Mutating a nanobody against a Planctomycetota hemerythrin

The target was a hemerythrin from Planctomycetota, possibly a single domain of a larger protein. The site lay across its C-terminal helix and tail and an internal loop with its flanking helix ends. The binder was a 121-residue nanobody (VHH), numbered sequentially along the chain, not by an antibody scheme. All structures, and all judgments of whether a mutation helped, hurt or preserved binding, were computed rather than measured.

Target sequence: MAIQWTESLSVGVGTIDEQHKGIFSRVNNLLSAMAQGKGRDEVGKVIVFLADYVVKHFSAEEAIMAKNNYDGLPSQKAEHALFIKDFSALKKEFETKGVTPHLVIQVQQKICNWLTNHIGNEDKKIGAFLKMKV

Starting nanobody: QVQLVESGGRLVQTGGSLRLSCAASGDTFSIIRMGWFRQAPGKEREFVAAISWSDGGTYYADSVAGRFTISRDNAKNTVALQMNSLKPEDTAIYYCAALARLYRGREGLYWGQGTQVTVSS

Here is the predicted structure of the unmutated complex.
């Protein structure tokens, strides 16, 4: 099932919100490619696009937090590292077995649910913090 | 740690006035800014007003400008929000927020538990 960015996930910082929308778009492309039975090379390219985008996004968020001396930066870095570890495991599963029902379930649980919860809880704290720093 | 305690929320009629107060306490910290956010049922938490600790500069959301006044007492680490000409759309839980600098220069935003303001028609 596709994930949807809604205004309830807005963190109030335009650049971060646009990056979150970009992640959602790339996750939906992955889910669509798997559901349509796209070939391994095509699904693999979509996985790489998503991975590159997520890494860039986490780096940009962490840079903003570091520039502002945000006290939640260590916790955010730890959560980002665990997500990357989980994503890397899913990428290896795909490389070994291709698209399987288990992989689709894991993408929903390890990627989609994580993103919604992380954005709605932890990233909103960054947005409020930055709003007060103006 | 910084703890914030709000007070003053209650039921008032349209056109009425209400004053909220918030006190910051805790371990060694310095306040950079304090302010208020609010959250109506089914809506996102939104900025209301803030005051800078260094120069007393004030900031207001457009929806409350001219009706609400924020003030501070630096010695007591308190902030107050005077709300005049209240409207039903001002009904919300009001949260005190403090942007504070801790030891080693780390900065964080700290929240109170909220105080309910209800404006009846």
């Amino acid at each position: 099932m596709a994930i949807q960015w809604t205004e309830s996930l807005s963190v109030g910082v335009g650049t971060i919100d646009e990056q979150h929308k970009g992640i959602f778009s790339r996750v939906n492309n992955l889910l669509s490619a798997m559901a349509q039975g796209k070939g391994r090379d095509e699904v693999g390219k979509v996985i790489v696009f998503l991975a590159d985008y997520v890494v860039k996004h986490f780096s940009a968020e962490e840079a903003i937090m570091a520039k502002n001396n945000y006290d939640g930066l260590p916790s955010q870095k730890a959560e980002h590292a665990l997500f990357i570890k989980d994503f890397s495991a899913l990428k290896k599963e795909f490389e070994t077995k291709g698209v399987t029902p288990h992989l689709v379930i894991q993408v929903q649980q390890k990627i989609c649910n994580w993103l919604t919860n992380h954005i709605g809880n932890e990233d909103k704290k960054i947005g409020a913090f930055l709003k007060m720093k103006v | 740690q910084v703890q914030l305690v709000e007070s003053g929320g209650r039921l008032v009629q349209t056109g009425g006035s209400l004053r909220l107060s918030c006190a910051a306490s805790g371990d060694t910290f310095s306040i950079i800014r304090m302010g208020w956010f609010r959250q109506a049922p089914g809506k996102e938490r939104e900025f209301v007003a803030a005051i800078s600790w260094s120069d007393g500069g004030t900031y207001y959301a457009d929806s409350v400008a001219g009706r609400f006044t924020i003030s501070r007492d630096n010695a007591k680490n308190t902030v107050a929000l005077q709300m005049n000409s209240l409207k039903p759309e001002d009904t919300a839980i009001y949260y005190c927020a403090a942007l504070a600098r801790l030891y080693r220069g780390r900065e964080g935003l700290y929240w109170g538990q909220g105080t309910q303001v209800t404006v009846s028609s």

In the starting model, binder residues L99 and L109 of CDR3 lay against the target's F129 and M132, while binder E107 reached target N69, D71 and K133. CDR1 and the framework also met the C-terminal region. Each variant was made from the baseline, the best design up to that point, and compared with it.

1. G35S, in CDR1, ranked worse than the starting design. The glycine had only grazed target M132, whereas serine packed against it, but binder E44 lost its contact with target S8 and its salt bridge to K124. A polar hydroxyl may have been a poor neighbor for the methionine, and the baseline was kept.

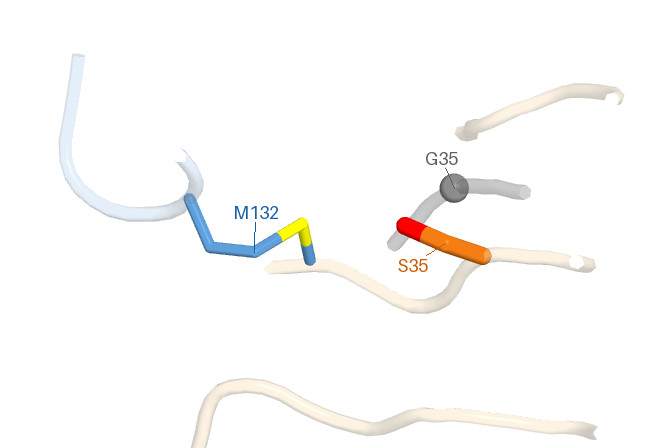
G35S beside target M132, with the old side chain in gray, the new one in orange and target residues in blue. The close-ups each come from a single predicted structure, whose polar contacts are dashed; the text follows the consensus of the predictions, so the two can differ.

2. G108I, in CDR3, left the ranking about the same. Like glycine, isoleucine hardly reached target D71 and F129, so its bulk found little use. Binder Y59 gained packing with target V134 and binder E107 with K133, while binder R33, E44 and L109 each lost a contact. The mutation was not retained.

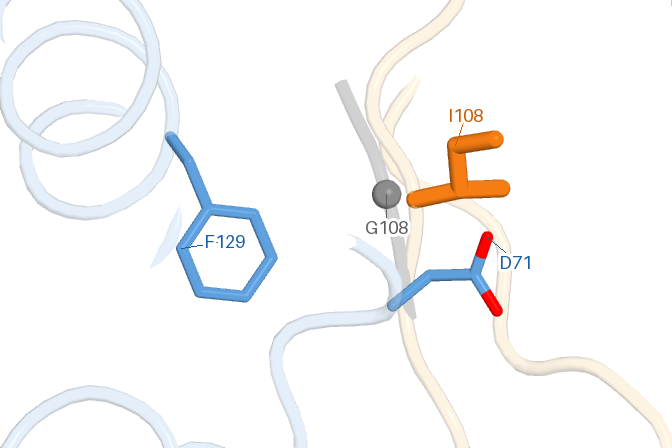
G108I with target D71 and F129.

3. G108Y was also predicted to leave binding essentially unchanged. Unlike glycine, the ring rested on target D71, but binder Y110 lost its hydrogen bond to that aspartate. Other gains and losses around the target's C-terminal region may likewise have cancelled out, and glycine stayed.

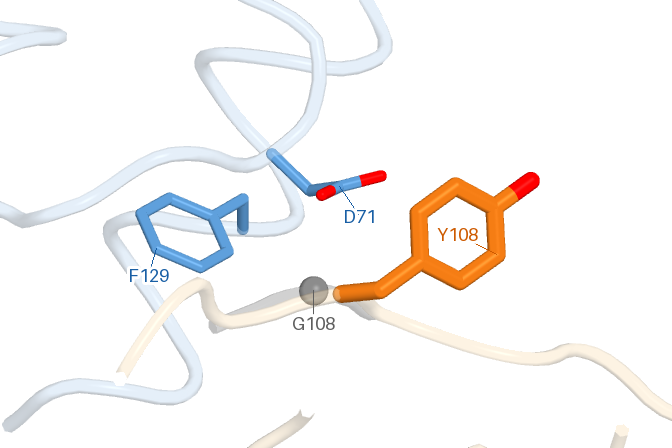
G108Y with target D71 and F129.

4. L109V, in CDR3, ranked far lower. Leucine had packed against target A128, F129 and M132, and with valine no binding arrangement could be modelled reliably. The shorter, β-branched side chain probably could not fill this hydrophobic patch, so leucine was kept.

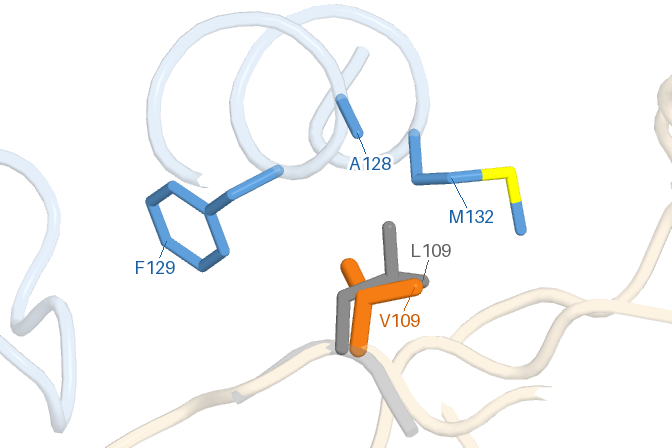
L109V with target A128, F129 and M132.

5. M34V, in CDR1, was predicted to improve binding and became the baseline. Both side chains had only marginal contact with target M132. Elsewhere, binder F37 gained packing with target K131, binder Y59 with V134 and binder L102 with D71, while binder Y110 lost its hydrogen bond to D71. Position 34 usually faces a nanobody's core, so valine may have acted indirectly by resettling the loops.

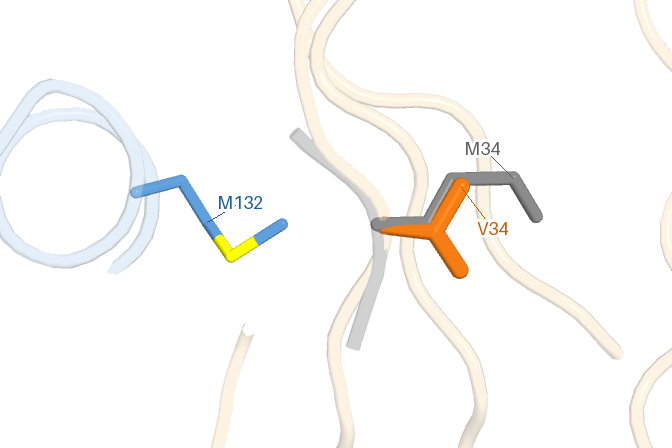
M34V near target M132.

6. F29S, also in CDR1, ranked higher and was carried forward with M34V. Neither phenylalanine nor serine touched the target consistently, and the contacts did not explain the gain.

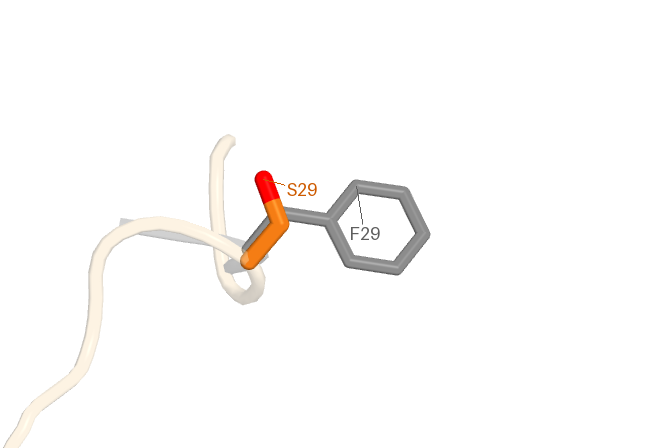
F29S, with no target residue close enough to be drawn.

7. L102V, in CDR3, ranked level with the baseline. Valine packed against target D71 as leucine had, suggesting that one nonpolar side chain served about as well as another beside this charged residue. The baseline was unchanged.

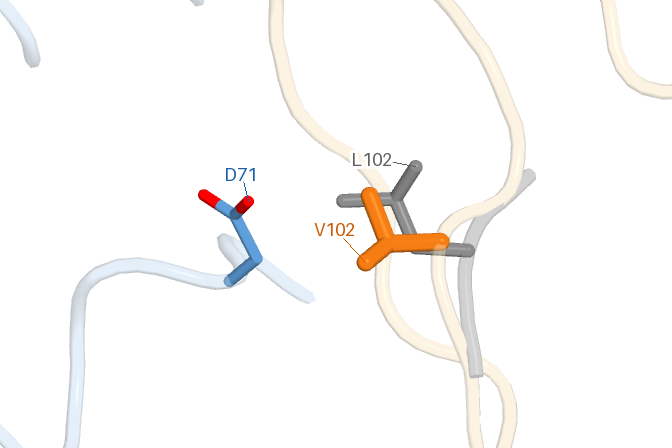
L102V with target D71.

8. G108H made no appreciable difference to the ranking. Where glycine had scarcely touched the target, histidine packed against D71 and hydrogen-bonded to it, and binder E107 added packing with target K133. An exposed hydrogen bond competes with water, which may be why it brought no net benefit. Histidine was not adopted.

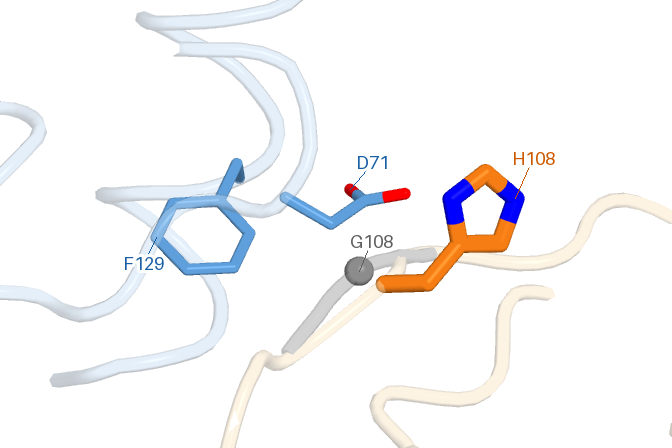
G108H with target D71 and F129.

9. L99F, in CDR3, was expected to be a weaker binder. Phenylalanine met the same target residues as leucine: F129, M132 and K133. Binder A50 gained packing with target M132, but binder R33 lost its packing there, and binder F37 lost its own with target K131. The larger ring may have crowded the interface, and leucine remained.

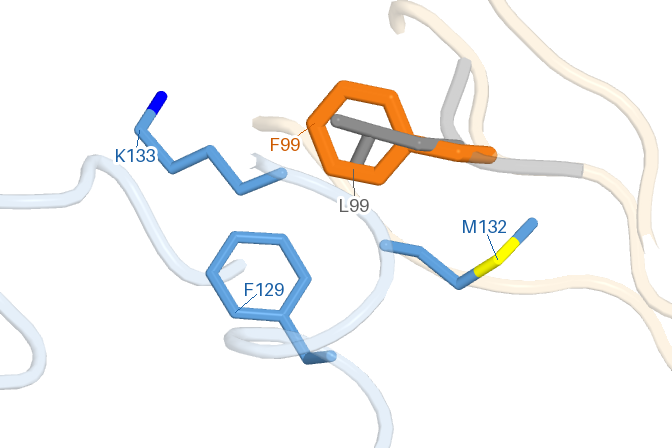
L99F with target F129, M132 and K133.

10. Y59F, in CDR2, ranked about the same and was not taken up. Both rings lay against target V134, so the tyrosine hydroxyl appeared to matter little to this nonpolar contact.

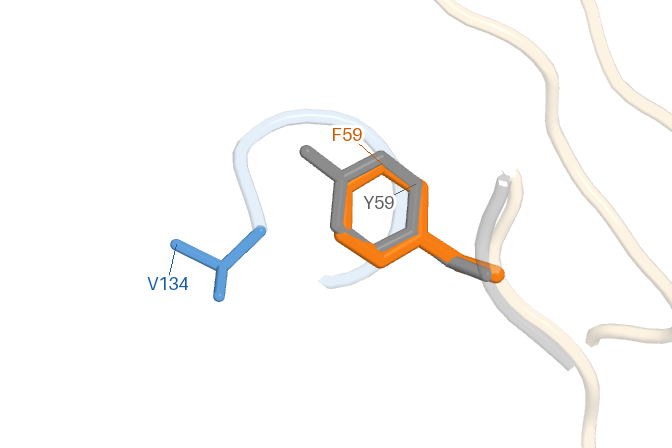
Y59F with target V134.

11. L102Q ranked neither higher nor lower. Glutamine preserved leucine's packing against target D71 and added a hydrogen bond to it. An amide suits a carboxylate, but holding a long, flexible side chain in place may have offset the benefit. The baseline stood.

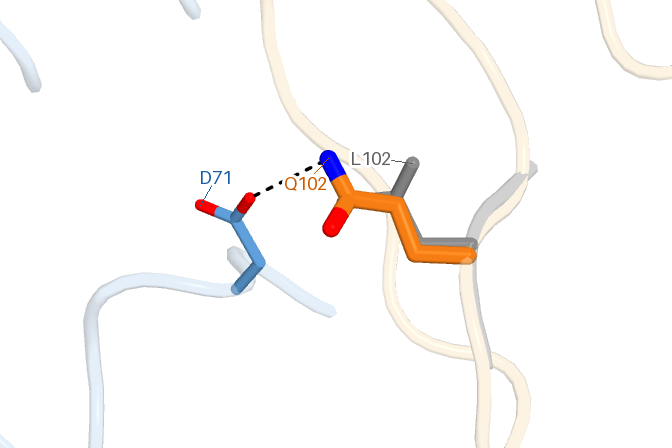
L102Q with target D71.

12. G108Y, now in the baseline carrying M34V and F29S, ranked worse. Tyrosine again made the packing contact with target D71 that glycine lacked, and binder E107 gained packing with target K133. These contacts did not account for the decline. Since the mutation had been neutral in the starting design, its effect seemed to depend on the background. Glycine was kept.

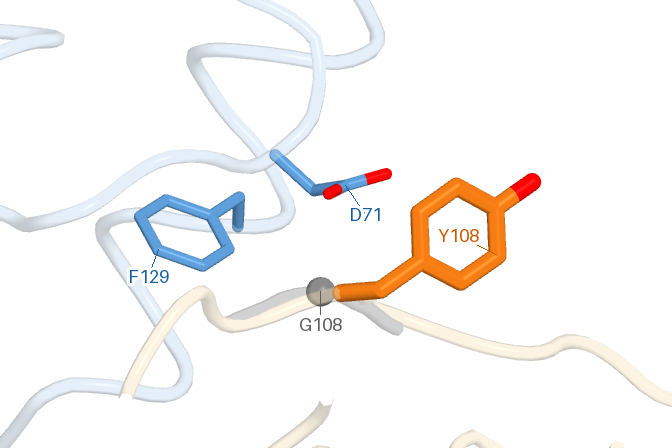
G108Y with target D71 and F129.

13. E107K, in CDR3, was predicted to impair binding. The backbone hydrogen bonds to target N69 and D71 survived, as did packing with F129. However, the salt bridge to target K133 gave way to two positive charges close together, and binder R33 lost its packing with target M132. Replacing attraction with repulsion was the likely cause, and glutamate stayed.

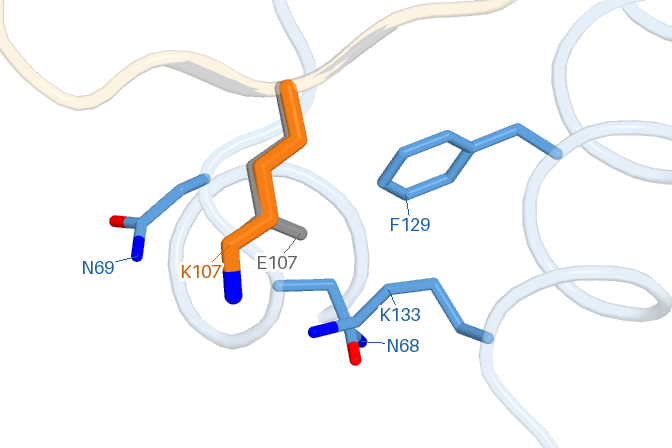
E107K with target N68, N69, F129 and K133.

14. A50V, in CDR2, ranked on a par with the baseline. Alanine by then only brushed target M132, and valine packed against it, as did binder A97. Binder R33 lost its packing with the same methionine, so contact seemed to have been redistributed without net gain. The mutation was set aside.

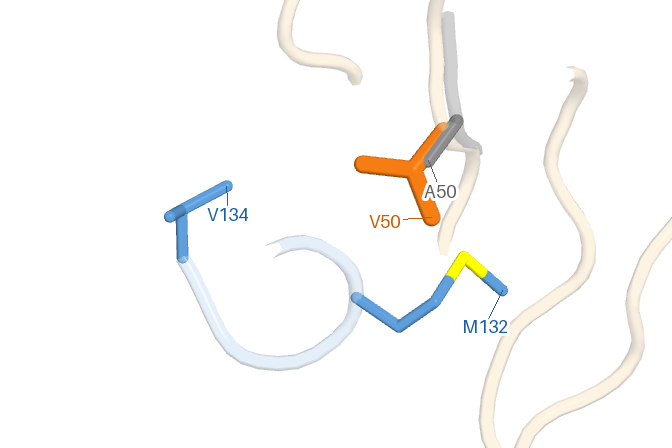
A50V with target M132 and V134.

15. L102T was expected to be a stronger binder and became the baseline. Threonine kept leucine's packing with target D71 and added a hydrogen bond. Binder Y103 now packed against D71 too and hydrogen-bonded to its backbone, while binder R106 gained packing with target N69. Valine had offered a similar shape and glutamine a hydrogen bond, neither with any gain, so the benefit may have required a donor on a short side chain that let the neighboring residues settle closer.

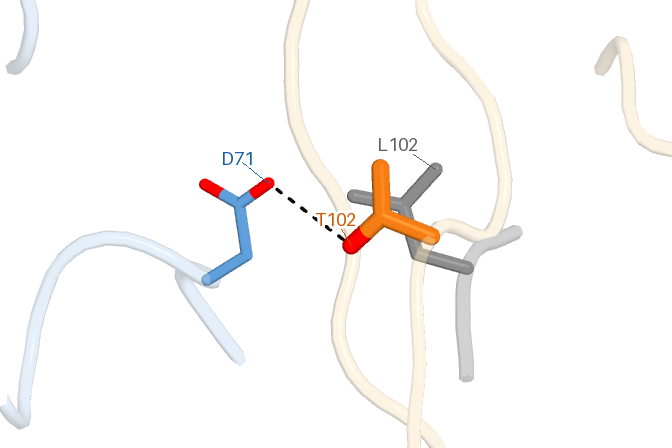
L102T with target D71.

16. L109F ranked far worse and was discarded. Phenylalanine still touched target A128, F129 and M132, as leucine had, but binder F47 lost its packing with target K131, and binder R106 with target N69 and Y70. The ring may have wedged the surfaces apart. Together with the valine result, this suggested a patch closely matched to leucine's size and shape.

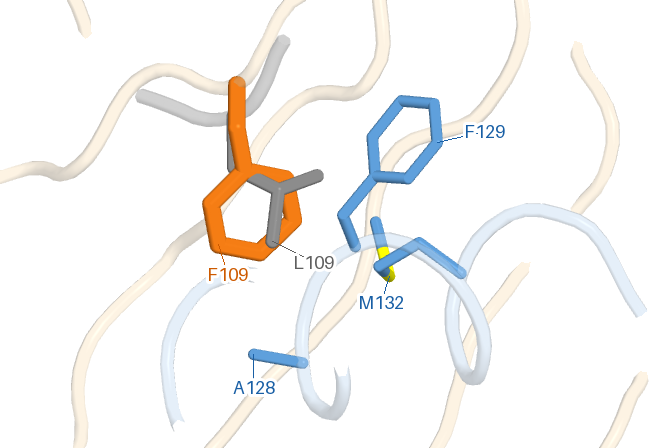
L109F with target A128, F129 and M132.

The best design carried F29S, M34V and L102T. It ranked far higher than the starting nanobody, and its interface was predicted with confidence.

Final nanobody: QVQLVESGGRLVQTGGSLRLSCAASGDTSSIIRVGWFRQAPGKEREFVAAISWSDGGTYYADSVAGRFTISRDNAKNTVALQMNSLKPEDTAIYYCAALARTYRGREGLYWGQGTQVTVSS

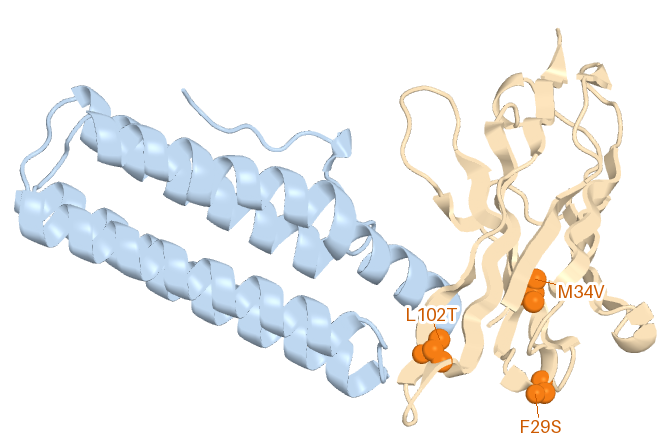
The whole final complex, with the target in pale blue, the binder in pale orange and side chains that differ from the start as orange spheres.

Against this target, the predictions favored a closely fitted hydrophobic center. Binder L109 and L99 covered target F129 and M132, with F37 and W111 joining L109 at target A128. Leucine was preferred at both mutated positions, especially 109, where a smaller and a larger residue were each very costly. Around this center, binder R33 held target M132, binder F47 lay against K131, and binder position 59 met V134 equally well with tyrosine or phenylalanine.

At the edges, the models favored complementary polar groups. Binder position 107 did better with an acid facing target K133, while its backbone paired with target N69 and D71. Binder E44 formed a second salt bridge, with target K124. Beside target D71, the short hydrogen-bond donor threonine was the best residue tried at binder position 102, supported by Y103 and R106. In CDR1, serine at 29 and valine at 34 were favored despite little or no direct contact.

The predictions argued against a positive charge at binder position 107, aromatic rings at 99 or 109, valine at 109 and serine at 35. Enlarging binder G108 or A50 brought no predicted benefit, even when it added contacts.